The surface this nanobody covered was a largely helical face of an acyl carrier protein from Streptomycetaceae. One helix presented methionine and leucine side chains among polar and charged neighbours, and beside it ran a leucine-bearing loop with exposed backbone.

The target sequence: MNHIHDEVRKFLIERGMPAEFADGDDLFAVGGLSSLMAMQIVTWVERHFDIPVRADDLRLTNFRSVESICAFIESRTSSLSVTTTGLR

The starting nanobody: DVQLVESGGGSVQAGGSLRLSCAASGRTSGISVMAWFRQAPGKEREFVVAINVNDGITSYADSVKGRFTISVDNAKDTVYLQMNSLKPEDTAVYYCAAVELDLKRGRLTRYWGLGTQVTVSS

In silico complex, binder last:
Amino acid sequence: MNHIHDEVRKFLIERGMPAEFADGDDLFAVGGLSSLMAMQIVTWVERHFDIPVRADDLRLTNFRSVESICAFIESRTSSLSVTTTGLR
Amino acid sequence: DVQLVESGGGSVQAGGSLRLSCAASGRTSGISVMAWFRQAPGKEREFVVAINVNDGITSYADSVKGRFTISVDNAKDTVYLQMNSLKPEDTAVYYCAAVELDLKRGRLTRYWGLGTQVTVSS
């Protein structure tokens, strides 16, 4: 029961992903919504988790699947607890 | 590189309308999405609307659905935001954004404009 995992899947299902997709599935496989979805995922992650997503973080390997998104969020929430009160 | 210039901001009474424009220039052929974000005083920047300039698919924040409309010109280098039925809570600096998505290289690049002020008086 990973709350980050459940929230990420819920967000994607609300944006039109079928409920049966696997956590490793490539979210940017062929489709007309890939670039719009990428922007929505990044924007949602920034706002929902209060994580700055910088130019160096804007790689599809960070956002290609539920697994990738969760790993990115987890790595940044550990760092975020150190920096969120001071700057940005 | 890509430069974005917003225009059309101003002051209106509640219930009024404004039309914002964002002109993209420079190396624009790789841009796949253009979008509007806004930031009210003391708040974080929030998503308003986006359009995929290649297929016309749009996505709107719930707070603006039915009131705001995004469109793009035939040359695919200018986007417009028609804002109708404006409310005081729409008061914000509105930022144009553009996204280049390179699936083969696995990269995203975001570009931001400088913003244009929209003020809605009750």

All structures and binding effects here were computed, and experiments might tell a different story. Numbering is sequential along each chain and follows no antibody scheme. Mutations are always in the binder, and the residues named as their contacts are the target's.

At the start, the binder's V33, A35, F37, F47, A50 and V99 surrounded target M39. CDR3 ran along target L58 to L60, pairing backbone with backbone, while binder R110 formed a salt bridge with target E46. Each candidate was made from the best design so far, the incumbent, and compared with it.

The first candidate carried L101→G and G106→E in CDR3. L101 had rested against target S35 and L60, and G106 had shared a backbone hydrogen bond with L60. What the pair did, basically, was reduce predicted binding. No reliable pose emerged, so lost leucine packing and crowding at the glycine site were only plausible explanations.

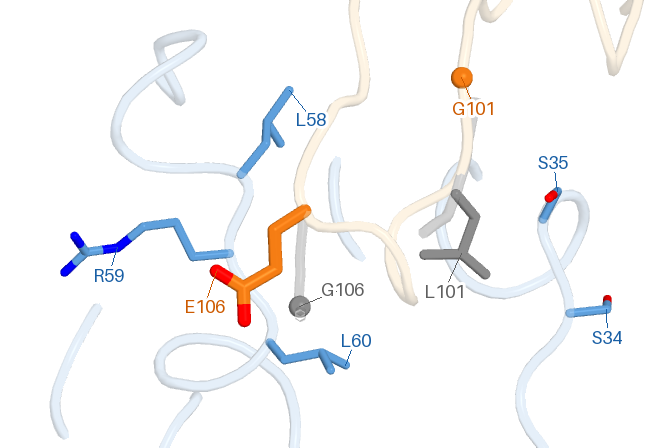
L101→G and G106→E near target S35 and L60, with old side chains gray, new ones orange and target residues blue. The close-ups each come from a single predicted structure, whose polar contacts are dashed; some don't hold up in repeat predictions, and the text doesn't count them.

Next came A50→G in CDR2 with R107→L and R110→F in CDR3. A50 had touched target M39 and R107 had lain against R59, while R110 had engaged target E46, L58 and the V53 backbone. Edited this way, the binder was expected to bind about as strongly, and the incumbent stayed. G50 grazed L36, L107 kept the R59 contact, and F110 settled against M39, V42 and L58. Added hydrophobic packing and reduced charge repulsion may have offset the lost salt bridge.

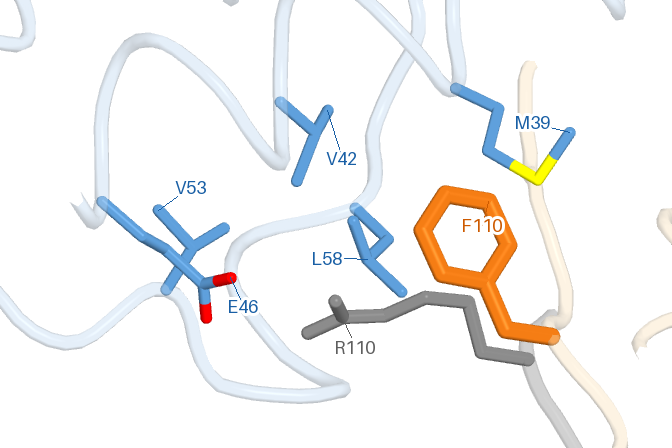
R110→F among target M39, V42, E46, V53 and L58.

A35→I in CDR1 enlarged a residue in contact with target M39, and T58→V in CDR2 replaced one that skimmed L36. With these mutations, predicted binding weakened. The complex could not be modelled with confidence, though isoleucine may have been too bulky for the space beside M39.

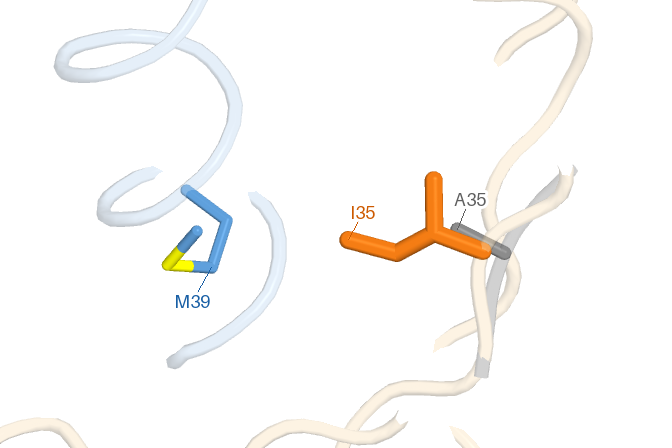
A35→I beside target M39.

N52→E changed a CDR2 residue that had hydrogen-bonded to the backbone of target G32. Its effect was to boost predicted binding, and this candidate became the incumbent. E52 lay against target L36 and hydrogen-bonded to both its backbone and S34, while binder L101 gained contact with F28. Those bonds sat at the start of a target helix, where free backbone amides probably suited a carboxylate.

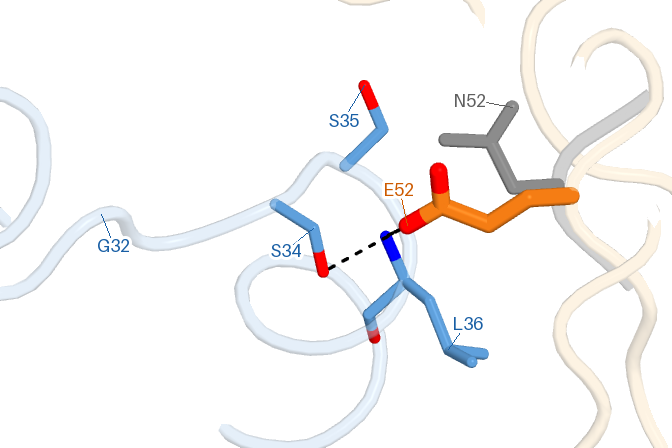
N52→E with target G32, S34, S35 and L36.

In CDR3, L103→D and L108→F replaced one leucine lying on target F28 and another on A38 and L58. So mutated, the binder was predicted to bind less strongly. F108 kept the backbone bond to L58 and additionally reached V42, L60 and F63, but D103 left F28 and only brushed L60. Hydrogen bonds to target L36 and Q40 vanished, as did a salt bridge from binder E46 to target R47. These losses apparently outweighed the extra packing.

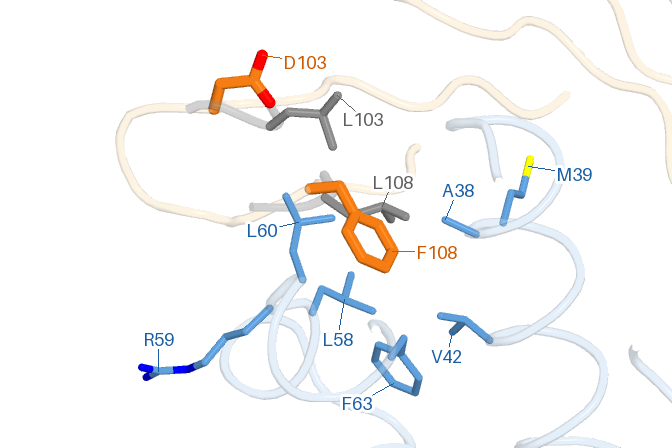
L103→D and L108→F near target A38, V42, L58, L60 and F63.

Another CDR3 pair was V99→Y, against target M39, and R107→V, beside target R59. With both, modelled binding improved, and they were carried forward. Y99 still leaned on M39, whereas V107 made only glancing contact with L58 to L60. Separating two positive charges may have helped, as may placing an aromatic ring against methionine, but neither mutation was tested alone.

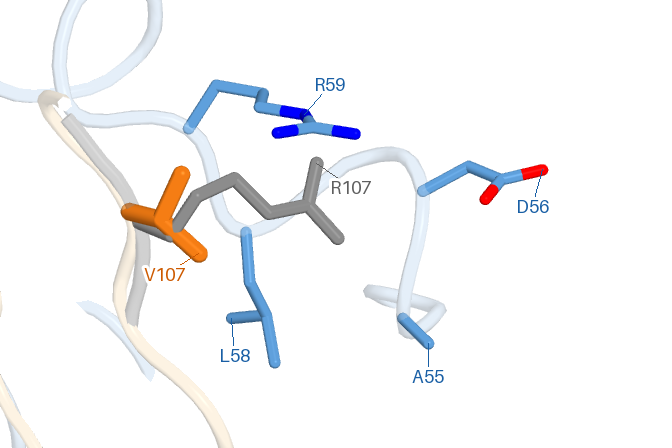
R107→V near target A55, D56, L58 and R59.

In CDR1, G30→I altered a position with no lasting target contact, and S32→D replaced a hydrogen-bonding partner of target S35. Basically, this left predicted binding as it was, and neither was kept. I30 stayed clear of the target, and D32 touched S35 without the hydrogen bond.

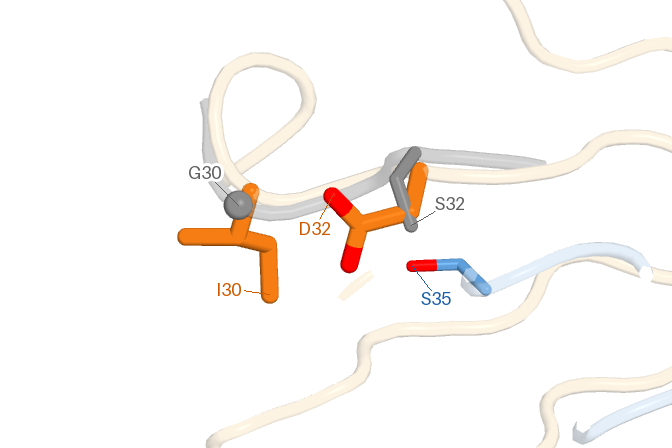
G30→I and S32→D with target S35.

Y99→M and G106→F changed the ring on target M39 and the glycine paired with the L60 backbone. With these in place, the binder was expected to bind far less strongly. M99 touched A38 and M39, and F106 kept its backbone bond while contacting L60 and R64. In the binder's framework, F37 replaced F47 against M39. Losing the tyrosine or filling the glycine site may have disturbed the fit, although the contacts did not explain so large a drop.

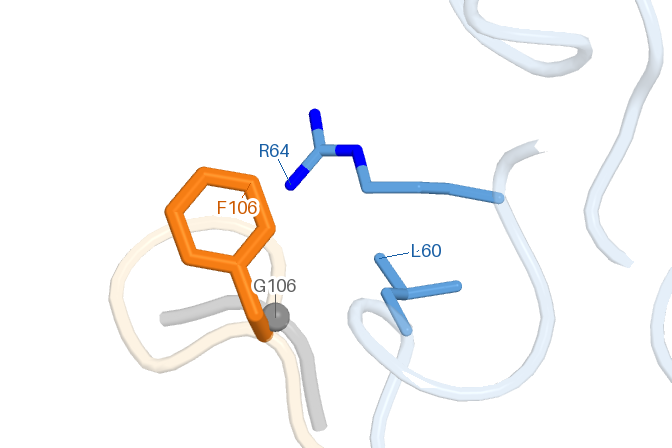
G106→F beside target L60 and R64.

S32→D returned, now with N54→S in CDR2. S32 had hydrogen-bonded to target S35, and N54 had no consistent partner. With this pairing, predicted binding improved, giving a new incumbent. D32 again rested on S35, S54 remained uninvolved, and binder E52 lost hydrogen bonds to target S34 and the S35 backbone. The contacts did not account for the gain, and the earlier neutral result argued against crediting aspartate alone.

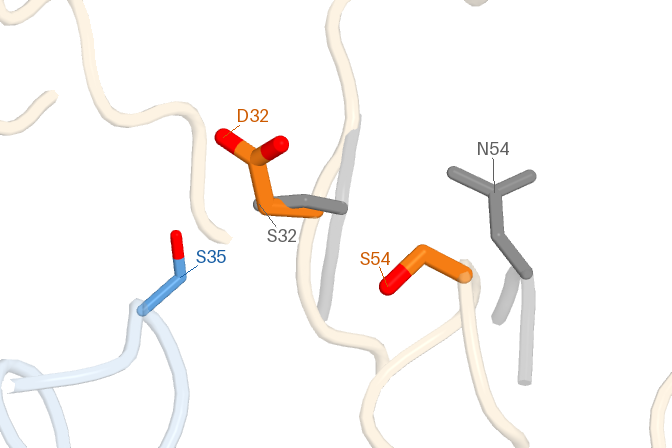
S32→D and N54→S with target S35.

I57→F changed a CDR2 residue that grazed target L36, and L101→N replaced the leucine lying across F28, S35 and L60. What these did was reduce computed binding. F57 remained peripheral and binder A50 gained contact with L36, while N101 held only a hydrogen bond to S35. That bond was probably a poor exchange for hydrophobic packing.

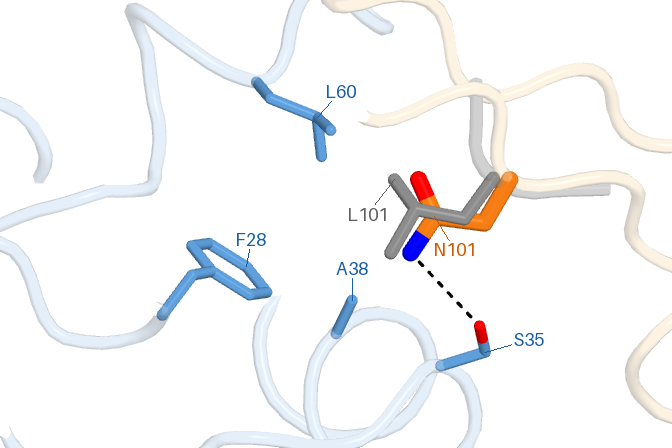
L101→N among target F28, S35, A38 and L60.

A50→S came with Y99→R. The alanine had lightly touched target L36 and M39, and the tyrosine had lain on M39. Altered like this, the binder was predicted to bind much less strongly. No dependable pose was found, but burying a charge against methionine seemed a likely cost.

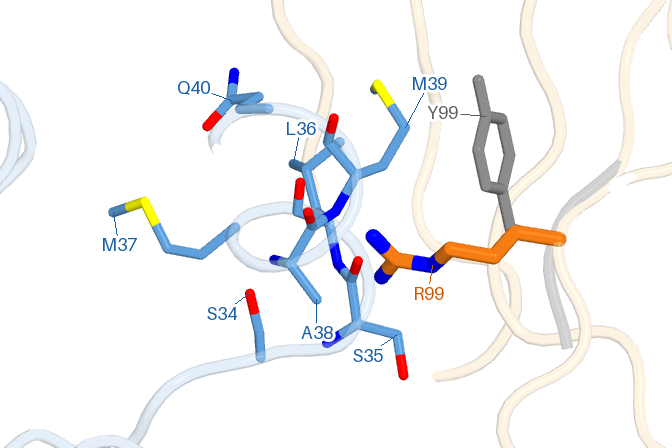
Y99→R laid onto the earlier design's pose, along target S34 to Q40.

V33→S, L103→V and R110→Y were tried together. V33 had contacted target S35 and L36, L103 had covered F28, and R110 had held target E46, V53 and L58. With all three, modelled binding weakened sharply. The binder could not be placed reliably, perhaps because two hydrophobic side chains shrank just as a salt bridge was removed.

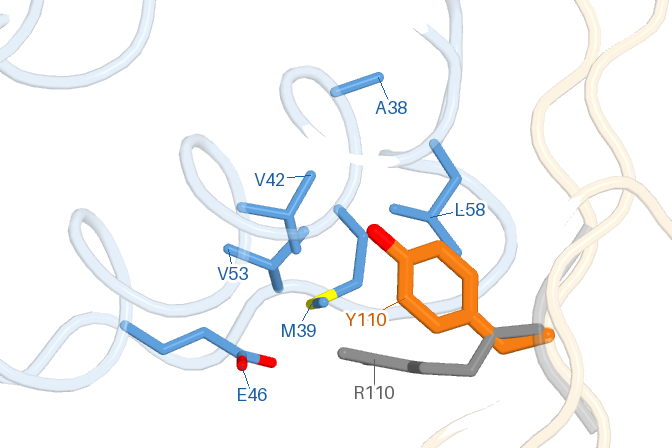
R110→Y laid onto the earlier design's pose, near target V42, E46, V53 and L58.

D32→K reversed the charge beside target S35, and Y99→I removed the ring on M39. The net effect was to reduce predicted binding. Both new residues kept those partners and binder A50 gained contact with M39, but E52 no longer packed against target L36. Lysine may have suited the positive end of the helix poorly, or isoleucine may have fitted M39 less well than tyrosine.

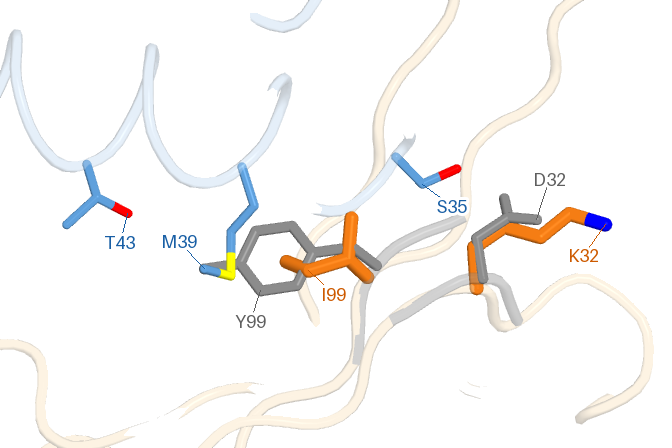
D32→K and Y99→I with target S35, M39 and T43.

V33→D replaced the valine on target S35 and L36, and S59→P in CDR2 replaced the serine bonded to Q40. This version was expected to bind less strongly. D33 hydrogen-bonded to S35 and the L36 backbone, while binder E52 lost its own bond to that backbone. P59 and binder I57 both met L36, but the Q40 bond was gone. The two carboxylates may have competed for one site.

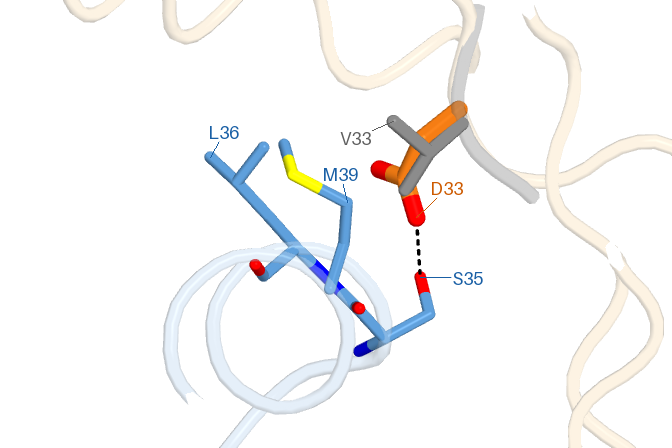
V33→D beside target S35, L36 and M39.

D32→S restored the original residue at target S35, while V33→I enlarged its neighbour on S35 and L36. With these two, predicted binding weakened. S32 scarcely reached S35, I33 kept the valine's partners, and binder E52 lost its packing on L36. The extra carbon may have nudged E52 aside, though losing the aspartate could also have mattered.

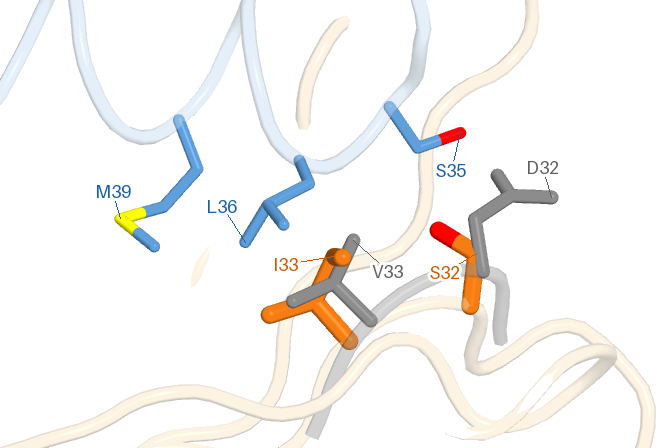
D32→S and V33→I with target S35, L36 and M39.

V53→L in CDR2 joined E100→H and T109→Y in CDR3, all at positions lacking persistent target contact. What they did together was boost predicted binding, and all three entered the incumbent. None engaged the target steadily afterwards either, but binder D32 gained a hydrogen bond to S35. The benefit was presumably indirect, through loop shape or overall charge.

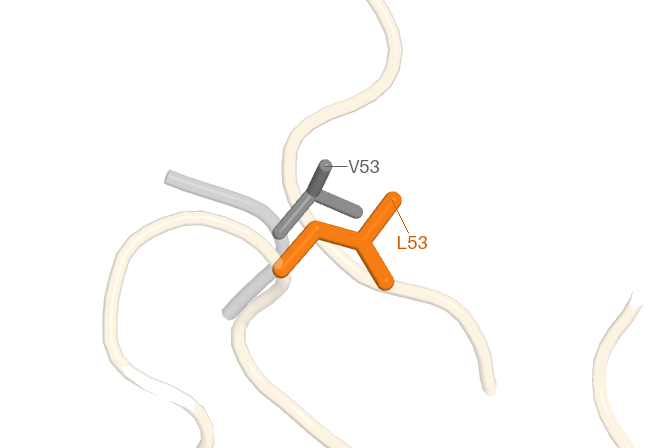
V53→L, with no target residue close enough to be drawn.

L101→F and L103→H changed both leucines on target F28, the former also touching S35 and L60. Edited so, the binder was modelled as binding less strongly. F101 met S35 and A38, H103 merely skimmed L60, and neither held F28. The D32 hydrogen bond, the salt bridge to target R47 and the contact of binder L108 with A38 also disappeared. Flat rings apparently fitted this patch less well than leucines.

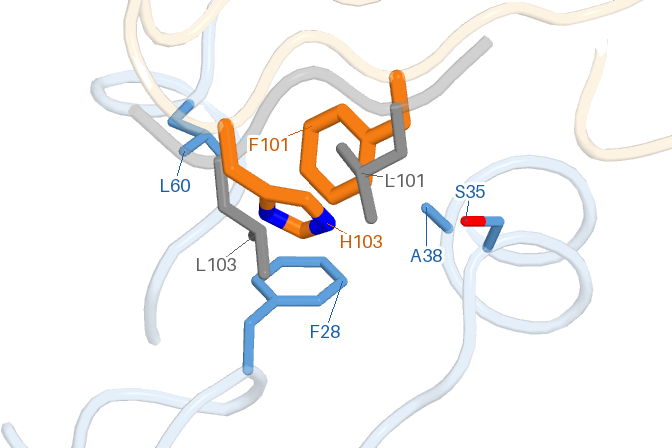
L101→F and L103→H near target F28, S35, A38 and L60.

I57→V trimmed a residue at the edge of target L36, and G106→W enlarged the glycine bonded to the L60 backbone. With this pair, computed binding weakened greatly. V57 now rested on L36, and W106 kept the backbone bond while adding contacts with L60 and R64. Nothing in those contacts explained the loss, but the parallel with F106 suggested that a large side chain strained the loop.

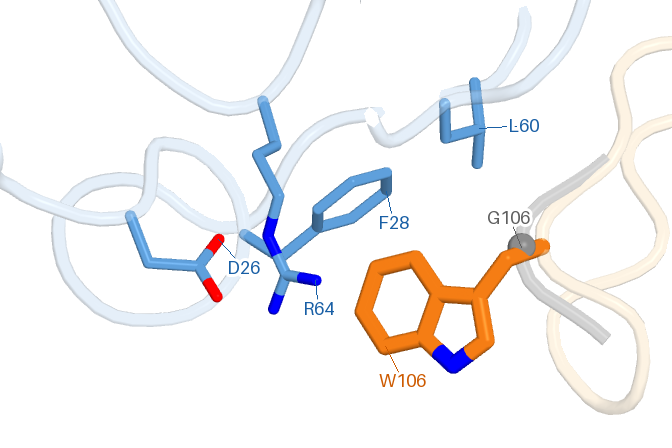
G106→W near target D26, F28, L60 and R64.

D32→Q, V33→H and S59→L altered the hydrogen bond to target S35, the packing on S35 and L36, and the hydrogen bond to Q40, respectively. Their combined effect was to reduce predicted binding. Q32 and L59 touched the same partners without hydrogen bonds. H33 bonded to S35 and the L36 backbone and, along with binder F37, reached M39. However, E52 lost its bond to L36 and the salt bridge to target R47 broke, so the new interactions seemed to displace more useful ones.

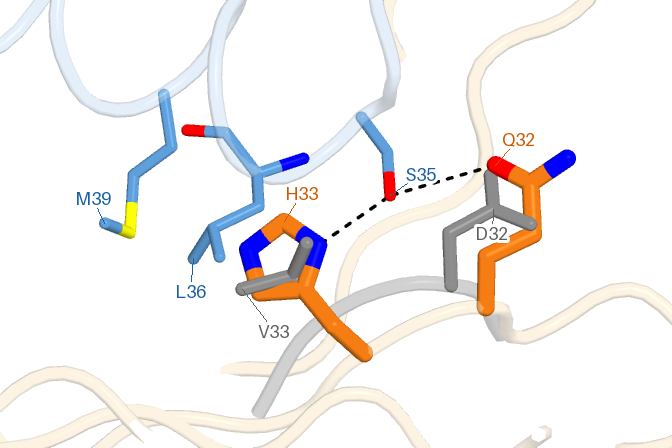
D32→Q and V33→H beside target S35, L36 and M39.

The best design overall carried S32→D, N52→E, V53→L, N54→S, V99→Y, E100→H, R107→V and T109→Y. It was predicted to bind far better than the start, with a confidently modelled interface.

Its sequence: DVQLVESGGGSVQAGGSLRLSCAASGRTSGIDVMAWFRQAPGKEREFVVAIELSDGITSYADSVKGRFTISVDNAKDTVYLQMNSLKPEDTAVYYCAAYHLDLKRGVLYRYWGLGTQVTVSS

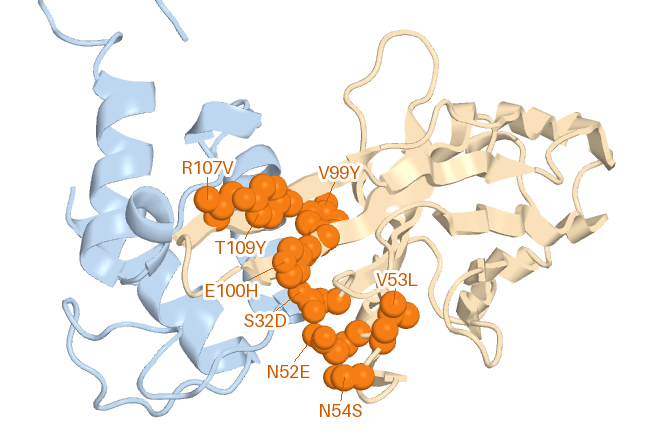
The final complex, with the target pale blue, the binder pale orange and side chains that differ from the start as orange spheres.

For this target, the predictions favored a binder with hydrogen-bond acceptors at the start of the helix bearing S35 and L36. Binder E52 had the clearest support, as the only mutation tested alone, and D32 was more tentative. They also favored hydrophobic cover, with binder V33 on target L36, F47 and Y99 on M39, L101 and L103 on F28, and L108 on A38 and L58. Around that core, the preferred design kept backbone bonds from G106 and L108 to target L60 and L58, a hydrogen bond from S59 to target Q40, and salt bridges from binder R110 to target E46 and from binder E46 to target R47. Position 107, near target R59, was uncharged.

The warnings all came from combined mutations, so each was provisional. The predictions disfavored replacing glycine 106, enlarging alanine 35, exchanging valine 33, serine 59 or the leucines at 101 and 103, and giving up tyrosine 99, especially for a charge. Extra contacts brought no predicted gain when they came at the expense of the existing hydrogen bonds.